# Mutations in a minibinder against a LytTR-type domain from Roseivirga

The target is an HTH LytTR-type domain-containing protein from Roseivirga.

Target sequence: MRKENNILIPTTKGVQLEKIKNILCVCAEGSYSELILTSGAKHMISKNLSNLTSLLPDQTFFRIHSSVIINISHIVEIIENEVVMTNDFHFPIAQRRKKEFLEFLKRNSLAL

Starting binder sequence: MSEEEREIERLARYLRRILEDYLGEKGIISAEEALRVVREAVRQPSPEAIKRFFEDFLASLGFGERPRSLVFLMVRAIERFLERRRARQ

Predicted structure:
């Protein structure tokens, strides 16, 4: 899969260019999604999480719960069934996704 | 049905999904219970009150340590609803 450095985000004024590394997470919002940047900026995206999972880089983004995709580059800590992100956001790990998530982390991280 | 009522029903389904997906079980609360919870949550007077409401709600379901992640998602959903309601006025 081709790796891109940037994402084009539609806005009311046109298109905003953002670095993919600055995406913290994406949260479900009905049939839409809310993309949240490390800066705290938020963008409503007219795609659902399933669509976004297929579009985002698959080595760094993982859908840990039916309602949230996270960028693993911004995880601080994993405690039990929760993920703590760099901005102190806490997200649940869905029970049925936990094994695959931990395997994903091992594949895409250096484990000491 | 009004737009607001549709949003409340969507939030109730979302609340149920959050719990079911986290615990890996169906039927943690009924659809009727979820509607009651959402309707009471949207009546809370402040963000801090909404947070306490959901902490108490999770405690009532038997969570000894109320997961901050579940509280976060629930509070966020209610605050987003309230923002949309204010924008319509």
């Amino acid at each position: 899969m081709r790796k891109e450095n940037n994402i084009l985000i539609p806005t009311t004024k046109g298109v905003q260019l953002e670095k993919i590394k600055n995406i913290l997470c994406v949260c479900a919002e009905g049939s839409y999604s809310e993309l949240i940047l490390t800066s705290g900026a938020k963008h409503m995206i007219s795609k659902n999480l399933s669509n976004l999972t297929s579009l985002l880089p698959d080595q760094t983004f993982f859908r840990i719960h039916s309602s949230v995709i996270i960028n693993i580059s911004h995880i601080v800590e994993i405690i039990e069934n929760e993920v703590v992100m760099t901005n102190d956001f806490h997200f649940p790990i869905a029970q049925r996704r936990k094994k695959e998530f931990l395997e994903f982390l091992k594949r895409n991280s250096l484990a000491l | 049905m009004s737009e607001e009522e549709r949003e409340i029903e969507r939030l109730a389904r979302y609340l149920r999904r959050i719990l079911e997906d986290y615990l890996g079980e169906k039927g943690i609360i009924s659809a009727e219970e979820a509607l009651r919870v959402v309707r009471e949550a949207v009546r809370q007077p402040s963000p801090e009150a909404i947070k306490r409401f959901f902490e108490d709600f999770l405690a009532s379901l038997g969570f000894g340590e109320r997961p901050r992640s579940l509280v976060f998602l629930m509070v966020r959903a209610i605050e987003r609803f309230l923002e949309r309601r204010r924008a319509r006025q």

The structures and the outcomes below are both computed with a structure prediction model, and real binding may not follow them.

1. Trial 1 makes the mutation R68→A in helix 4 of the binder, and the modelled interface deteriorates. In the starting design, R68 forms a salt bridge with the target's D88 and packs against its H90, both on strands. With A68, the model no longer places this part of the interface with confidence, so no replacement contacts can be read. A likely reason is that alanine has neither the charge to pair with D88 nor the length to cover H90. The starting design remains the baseline.

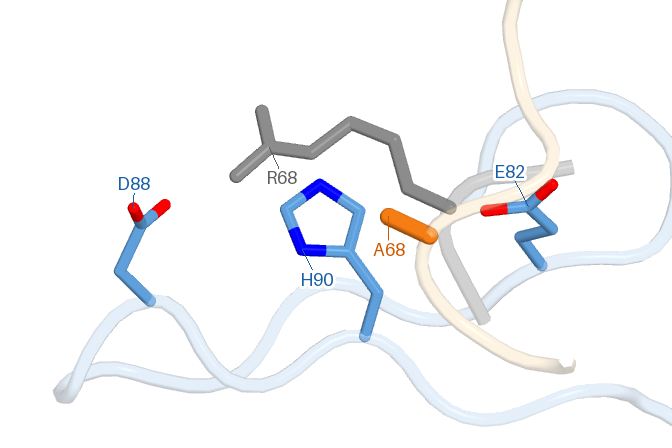
Close-up of R68→A with target residues E82, D88 and H90; the old side chain is gray, the new one orange and the target blue. Throughout, dashed lines are the polar contacts of just the one model drawn; the text counts only contacts that most of the models share.

2. Trial 2 makes the mutation L23→I, near the end of helix 1. The modelled interface deteriorates here too. L23 sits at the edge of the contact area, where it only grazes Q95 in a target helix, and I23 does the same. Leucine and isoleucine are equally greasy and equal in size, differing only in where the side chain branches. The contacts therefore don't explain the drop, and the baseline is unchanged.

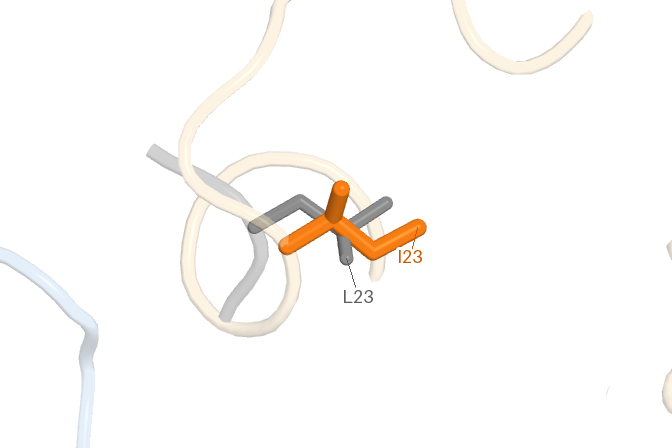
Close-up of L23→I, with no target residue close enough to be drawn.

3. In trial 3 the mutation is R76→L, in the middle of helix 4, and the modelled interface deteriorates sharply. R76 reaches a strongly acidic patch of the target: it forms salt bridges with E29 and E34 and packs against C27. For L76 the model finds no arrangement it trusts. Leucine is nonpolar and can't answer the two glutamates with charge or a hydrogen bond, which probably accounts for much of the loss. R76 stays in the baseline.

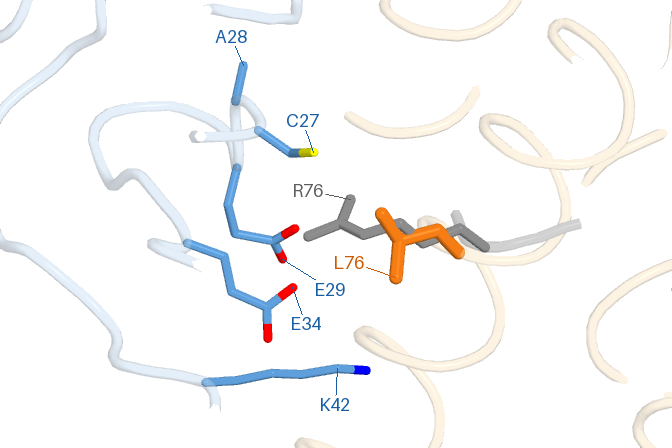
Close-up of R76→L with target residues C27, A28, E29, E34 and K42.

4. Trial 4 brings L70→M, also in helix 4, and the modelled interface deteriorates. L70 packs against P92, a proline at the end of a target strand. M70 is nonpolar as well, yet its placement is uncertain in the model. Perhaps the longer, more flexible methionine settles less well on the small surface of the proline, though without a clear pose this is tentative. The baseline keeps L70.

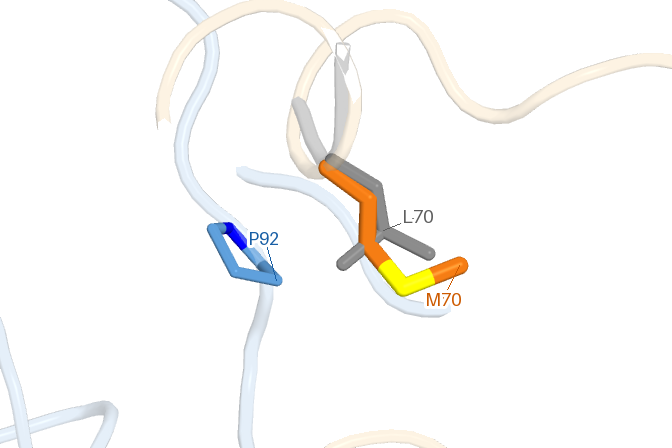
Close-up of L70→M with target residue P92.

5. Trial 5 replaces a tyrosine in helix 1 with histidine, Y14→H, and the modelled interface improves. Y14 lies against S67, a small polar residue in a target loop, without hydrogen bonding to it. H14 does form a hydrogen bond with S67. The gain may come from a smaller polar ring suiting this polar spot better than the bulkier tyrosine. The design with H14 becomes the baseline.

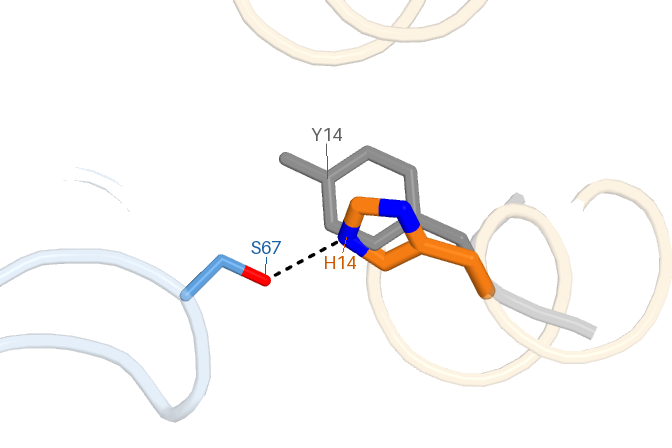
Close-up of Y14→H with target residue S67.

6. The mutation in trial 6 is R66→Y, in the loop just before helix 4, and the modelled interface deteriorates sharply. Neither R66 nor Y66 holds a lasting contact with the target, so the contacts leave this large effect unexplained. It may arise within the binder itself, since the loop leads into a helix that carries much of the interface, but nothing here shows that directly. R66 is retained.

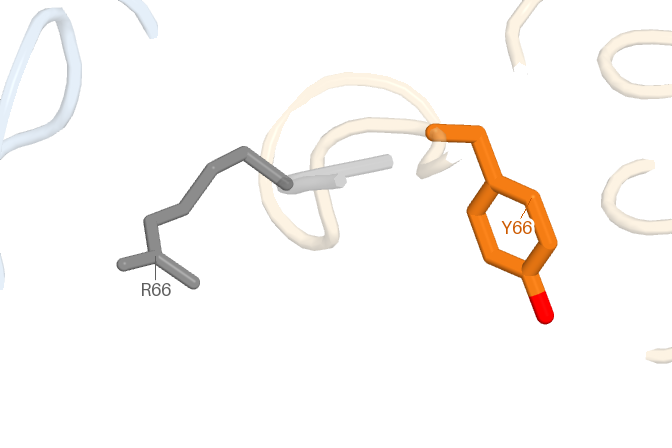
Close-up of R66→Y, the old binder laid onto the new pose, with no target residue close enough to be drawn.

7. Trial 7 makes the mutation S69→G in helix 4, and the modelled interface improves. S69 hydrogen bonds to E82 and packs against E82, H90, F91 and P92, all on target strands. G69 gives up that packing, but its backbone hydrogen bonds to E82. Nearby, the backbone of R68 also bonds to E82, and R68 gains a hydrogen bond to H90. Farther off, the backbone of G24 bonds to R96, while L73 loses its packing on F91. One plausible reading is that removing the side chain lets the backbone come closer to the target. G69 joins H14 in the baseline.

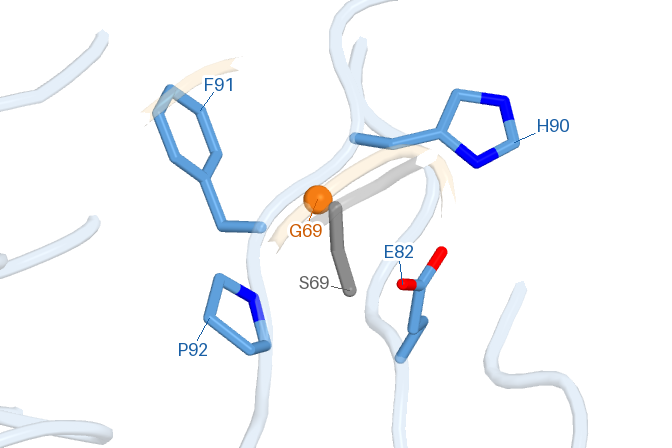
Close-up of S69→G with target residues E82, H90, F91 and P92.

8. Trial 8 makes the mutation D21→Y in helix 1, and the modelled interface deteriorates sharply. D21 is one of the busiest binder residues. Its side chain hydrogen bonds to both the side chain and the backbone of S66, it packs on H65 and A94, and its backbone hydrogen bonds with that of Q95. Y21 has no confidently modelled position. Tyrosine is much larger and carries no charge, so it probably can't fit where the compact, acidic aspartate does. D21 stays.

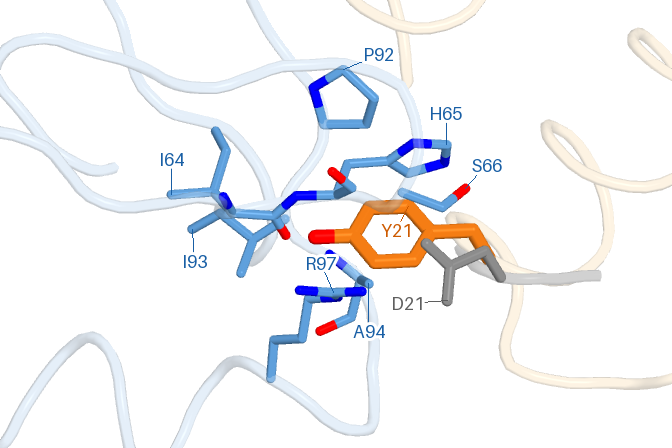
Close-up of D21→Y, the variant laid onto the earlier design's pose, with target residues I64, H65, S66, P92, I93, A94 and R97.

9. Next to it in helix 1, trial 9 makes the mutation Y22→S, and the modelled interface deteriorates. Y22 packs on N81 and P92, and its backbone hydrogen bonds with that of Q95. S22 loses all of these and hydrogen bonds to H65 instead, while R80, far along helix 4, picks up a salt bridge with E34. These gains don't make up for the losses, presumably because serine is too small to cover what the aromatic ring covered. The baseline keeps Y22.

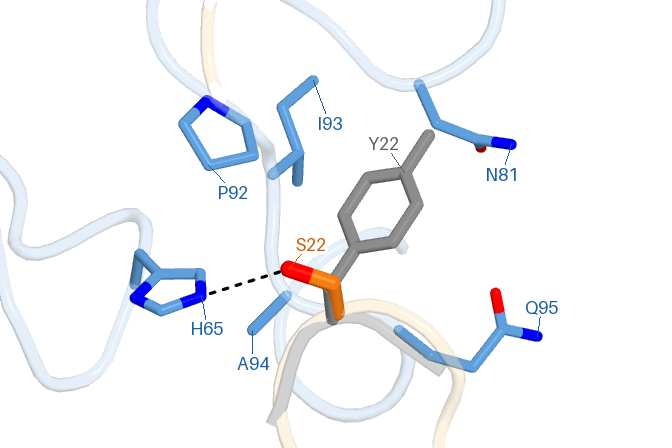
Close-up of Y22→S with target residues H65, N81, P92, I93, A94 and Q95.

10. Trial 10 returns to position 23 with L23→R, and the modelled interface holds about level. R23, like L23, only grazes Q95. Swapping a greasy side chain for a long, charged one changes little, which fits a position at the rim, where a side chain can point into water. That doesn't explain why isoleucine did worse here in trial 2, against an earlier baseline. With no gain, the mutation isn't carried forward.

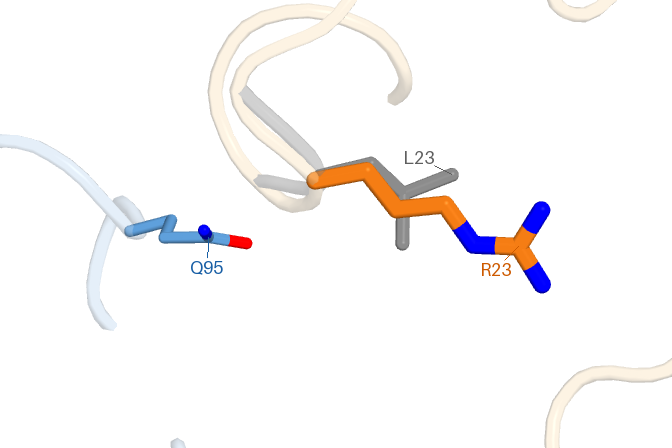
Close-up of L23→R with target residue Q95.

11. Trial 11 makes the mutation R76→W in helix 4, and the modelled interface improves. In the current baseline, R76 forms salt bridges with E29 and E34, hydrogen bonds to the backbone of A28 and packs on C27 and E34. W76 gives up the charge pairing but packs across C27, A28, E29 and E34, and keeps a hydrogen bond to E34. Around it, L11 and H14 now pack on E29 and L73 on H65, while R80 loses its packing and salt bridge with E29. Tryptophan probably succeeds where leucine failed because it combines a broad aromatic surface with the ability to hydrogen bond. The baseline now carries H14, G69 and W76.

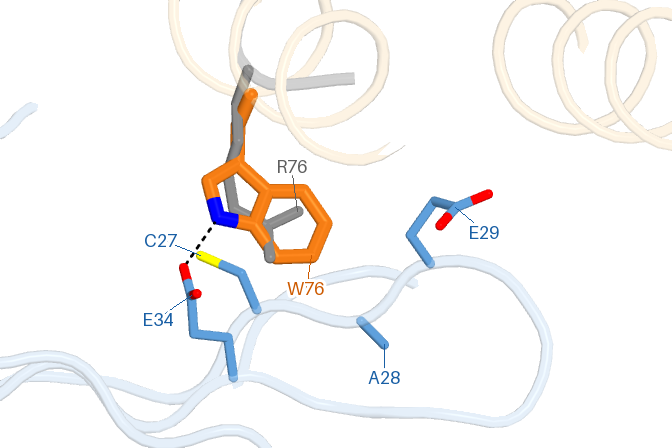
Close-up of R76→W with target residues C27, A28, E29 and E34.

12. In trial 12 the mutation is D21→E, and the modelled interface deteriorates. E21 keeps every contact D21 had, including the hydrogen bonds to S66, and adds some packing on S66. What disappears is next door: the backbone of Y22 no longer hydrogen bonds with that of Q95. Glutamate has the same charge but is longer, so the extra length may push the helix slightly out of place. D21 remains.

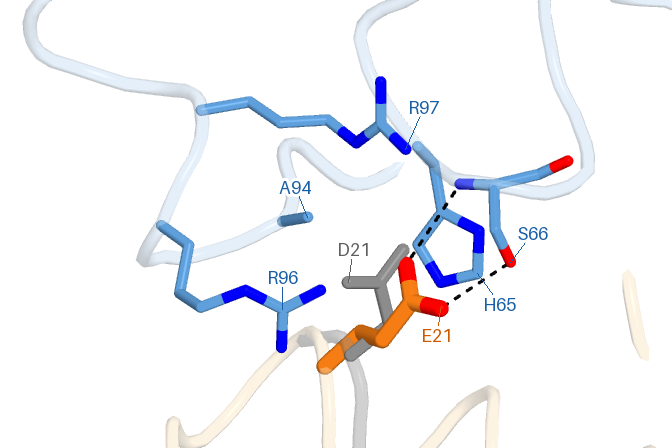
Close-up of D21→E with target residues H65, S66, A94, R96 and R97.

13. Trial 13 makes the mutation Y22→M, and the modelled interface deteriorates sharply. The tyrosine's packing on N81 and P92 is lost, as is the backbone hydrogen bond with Q95, and M22 merely skims Q95. Methionine is nonpolar and fairly large, so greasiness alone doesn't seem to be enough here. The flat aromatic ring of tyrosine appears to matter. Y22 stays in the baseline.

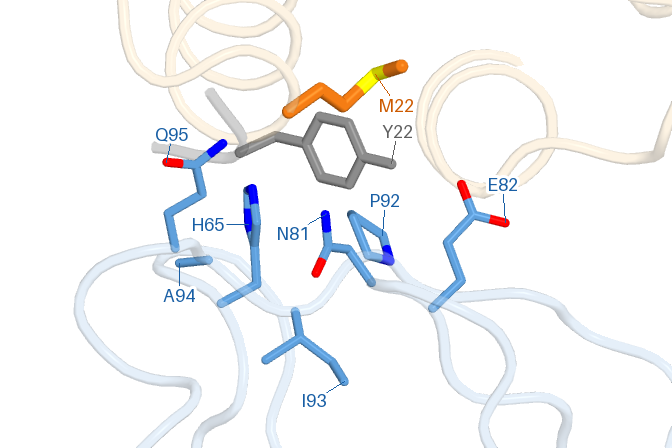
Close-up of Y22→M with target residues H65, N81, E82, P92, I93, A94 and Q95.

14. Trial 14 repeats Y22→S, now with W76 in the baseline, and the modelled interface again deteriorates. As before, S22 exchanges the packing on N81 and P92 and the backbone bond with Q95 for a hydrogen bond to H65. This time no new salt bridge appears at R80. The preference for tyrosine over serine thus holds with either residue at position 76, and the small size of serine remains the likeliest reason. The baseline is unchanged.

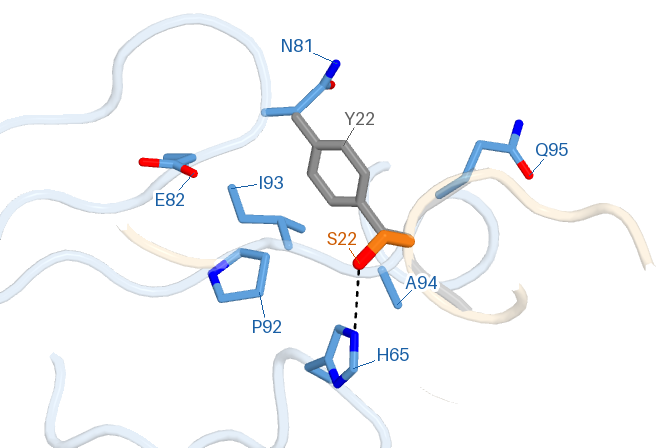
Close-up of Y22→S with target residues H65, N81, E82, P92, I93, A94 and Q95.

15. Trial 15 makes the mutation L73→W in helix 4, and the modelled interface deteriorates sharply. L73 packs on H65, V68 and P92, a mostly nonpolar patch at the center of the contact area. The model can't place W73 with confidence. Tryptophan is far bulkier than leucine, and there is probably no room for it between these residues, even though it does well three positions further on. L73 is kept.

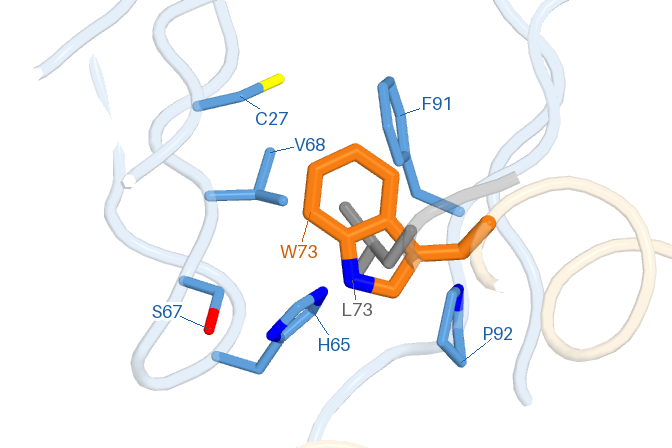
Close-up of L73→W with target residues C27, H65, S67, V68, F91 and P92.

16. In trial 16, L70→D puts an acidic residue in helix 4, and the modelled interface deteriorates sharply. L70 packs on P92, whereas D70 scarcely meets it. L73 gains packing on F91, but helix 1 loses two backbone hydrogen bonds, from I18 to H65 and between Y22 and Q95. A charged side chain is a poor partner for a nonpolar proline, which likely explains at least the local loss. L70 stays.

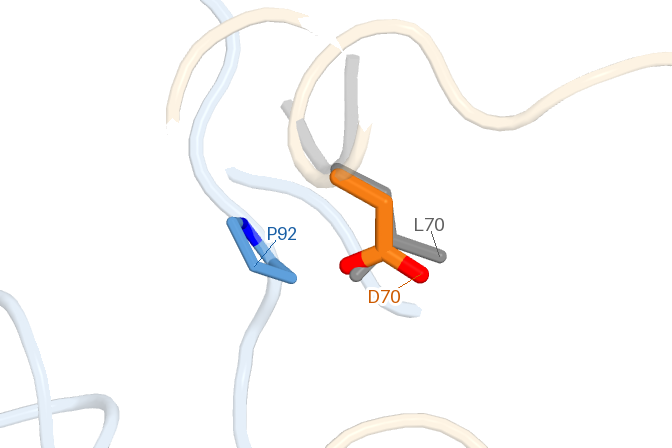
Close-up of L70→D with target residue P92.

17. Trial 17 reverses a charge in helix 1 with E20→R, and the modelled interface deteriorates sharply. E20 has no lasting contact with the target, and R20 isn't confidently placed. The contacts don't explain why a residue outside the interface should matter so much, although its neighbor D21 is heavily engaged and could be disturbed. The baseline keeps E20.

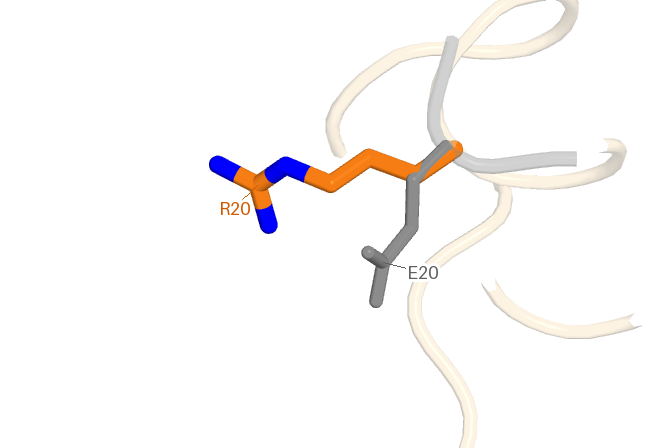
Close-up of E20→R, with no target residue close enough to be drawn.

18. Trial 18 makes the mutation A77→H, right beside W76, and the modelled interface deteriorates sharply. A77 just touches E29, and H77 adds no more than a light touch on A28. Meanwhile L11 and H14 lose their packing on E29, and L73 loses its packing on H65, the same contacts that arrived with W76. The larger histidine probably wedges the surfaces apart where alanine let them close. A77 remains.

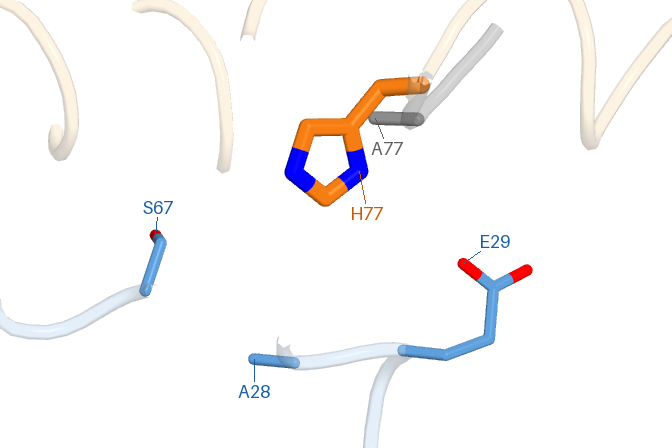
Close-up of A77→H with target residues A28, E29 and S67.

19. Trial 19 makes the mutation I18→T in helix 1, and the modelled interface stays about the same. T18 preserves both of I18's contacts with H65, the packing and the backbone hydrogen bond. In helix 4, L70 trades its packing on P92 for a backbone hydrogen bond to E82. The two side chains are similar in size, which may be why the swap is tolerated. The baseline keeps I18.

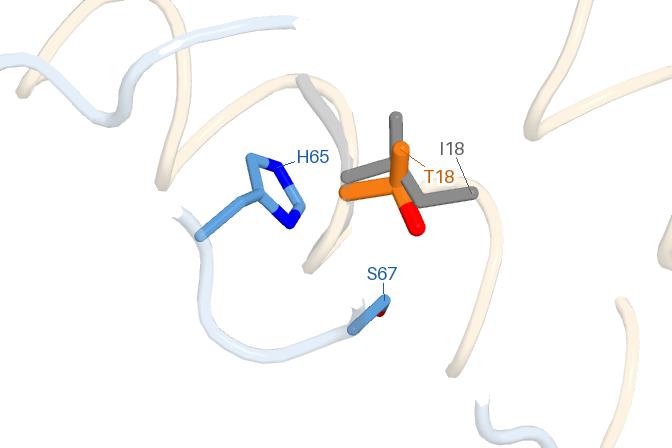
Close-up of I18→T with target residues H65 and S67.

The best design is therefore the one from trial 11, which carries Y14→H/S69→G/R76→W. Its modelled interface is much improved over the starting design and is predicted with confidence.

Final binder sequence: MSEEEREIERLARHLRRILEDYLGEKGIISAEEALRVVREAVRQPSPEAIKRFFEDFLASLGFGERPRGLVFLMVWAIERFLERRRARQ

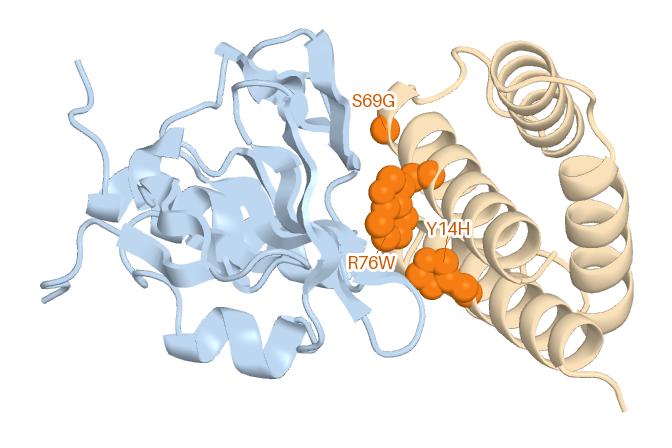
The whole final complex, with the target pale blue, the binder pale orange and the side chains that differ from the start as orange spheres.

The predictions favor a binder that lays two helices on this target, each with its own chemistry. On helix 1, position 21 wants a short acidic side chain that bonds to S66: glutamate is too long and tyrosine far worse. Position 22 wants tyrosine against N81 and P92, since serine and methionine both fall short. Histidine is preferred to tyrosine at position 14, while position 18 accepts isoleucine or threonine.

On helix 4, position 68 favors arginine over alanine, facing D88 and H90. Position 69 favors glycine over serine, so that the backbone can meet E82. Positions 70 and 73 want leucine against the nonpolar surface around P92. Methionine and aspartate do worse at 70, and tryptophan does much worse at 73. Position 76, facing E29 and E34, wants a large side chain that can also form polar contacts. Tryptophan is best, arginine works, and leucine fails, though leucine was tried only in the starting design. F72, R80 and R84 also contact the target in the final model, on F89 and F91, E34, and E29 respectively, but they were never varied, so their importance is untested.

The main things to avoid are bulk where the surfaces close tightly, as at 73 and 77, a charge against P92, and a purely greasy side chain facing the glutamates. Residues that seem idle also deserve care: the changes tried at 20 and 66 are predicted to be costly for reasons the contacts don't reveal. Position 23 tolerates arginine but not isoleucine, again without a visible cause.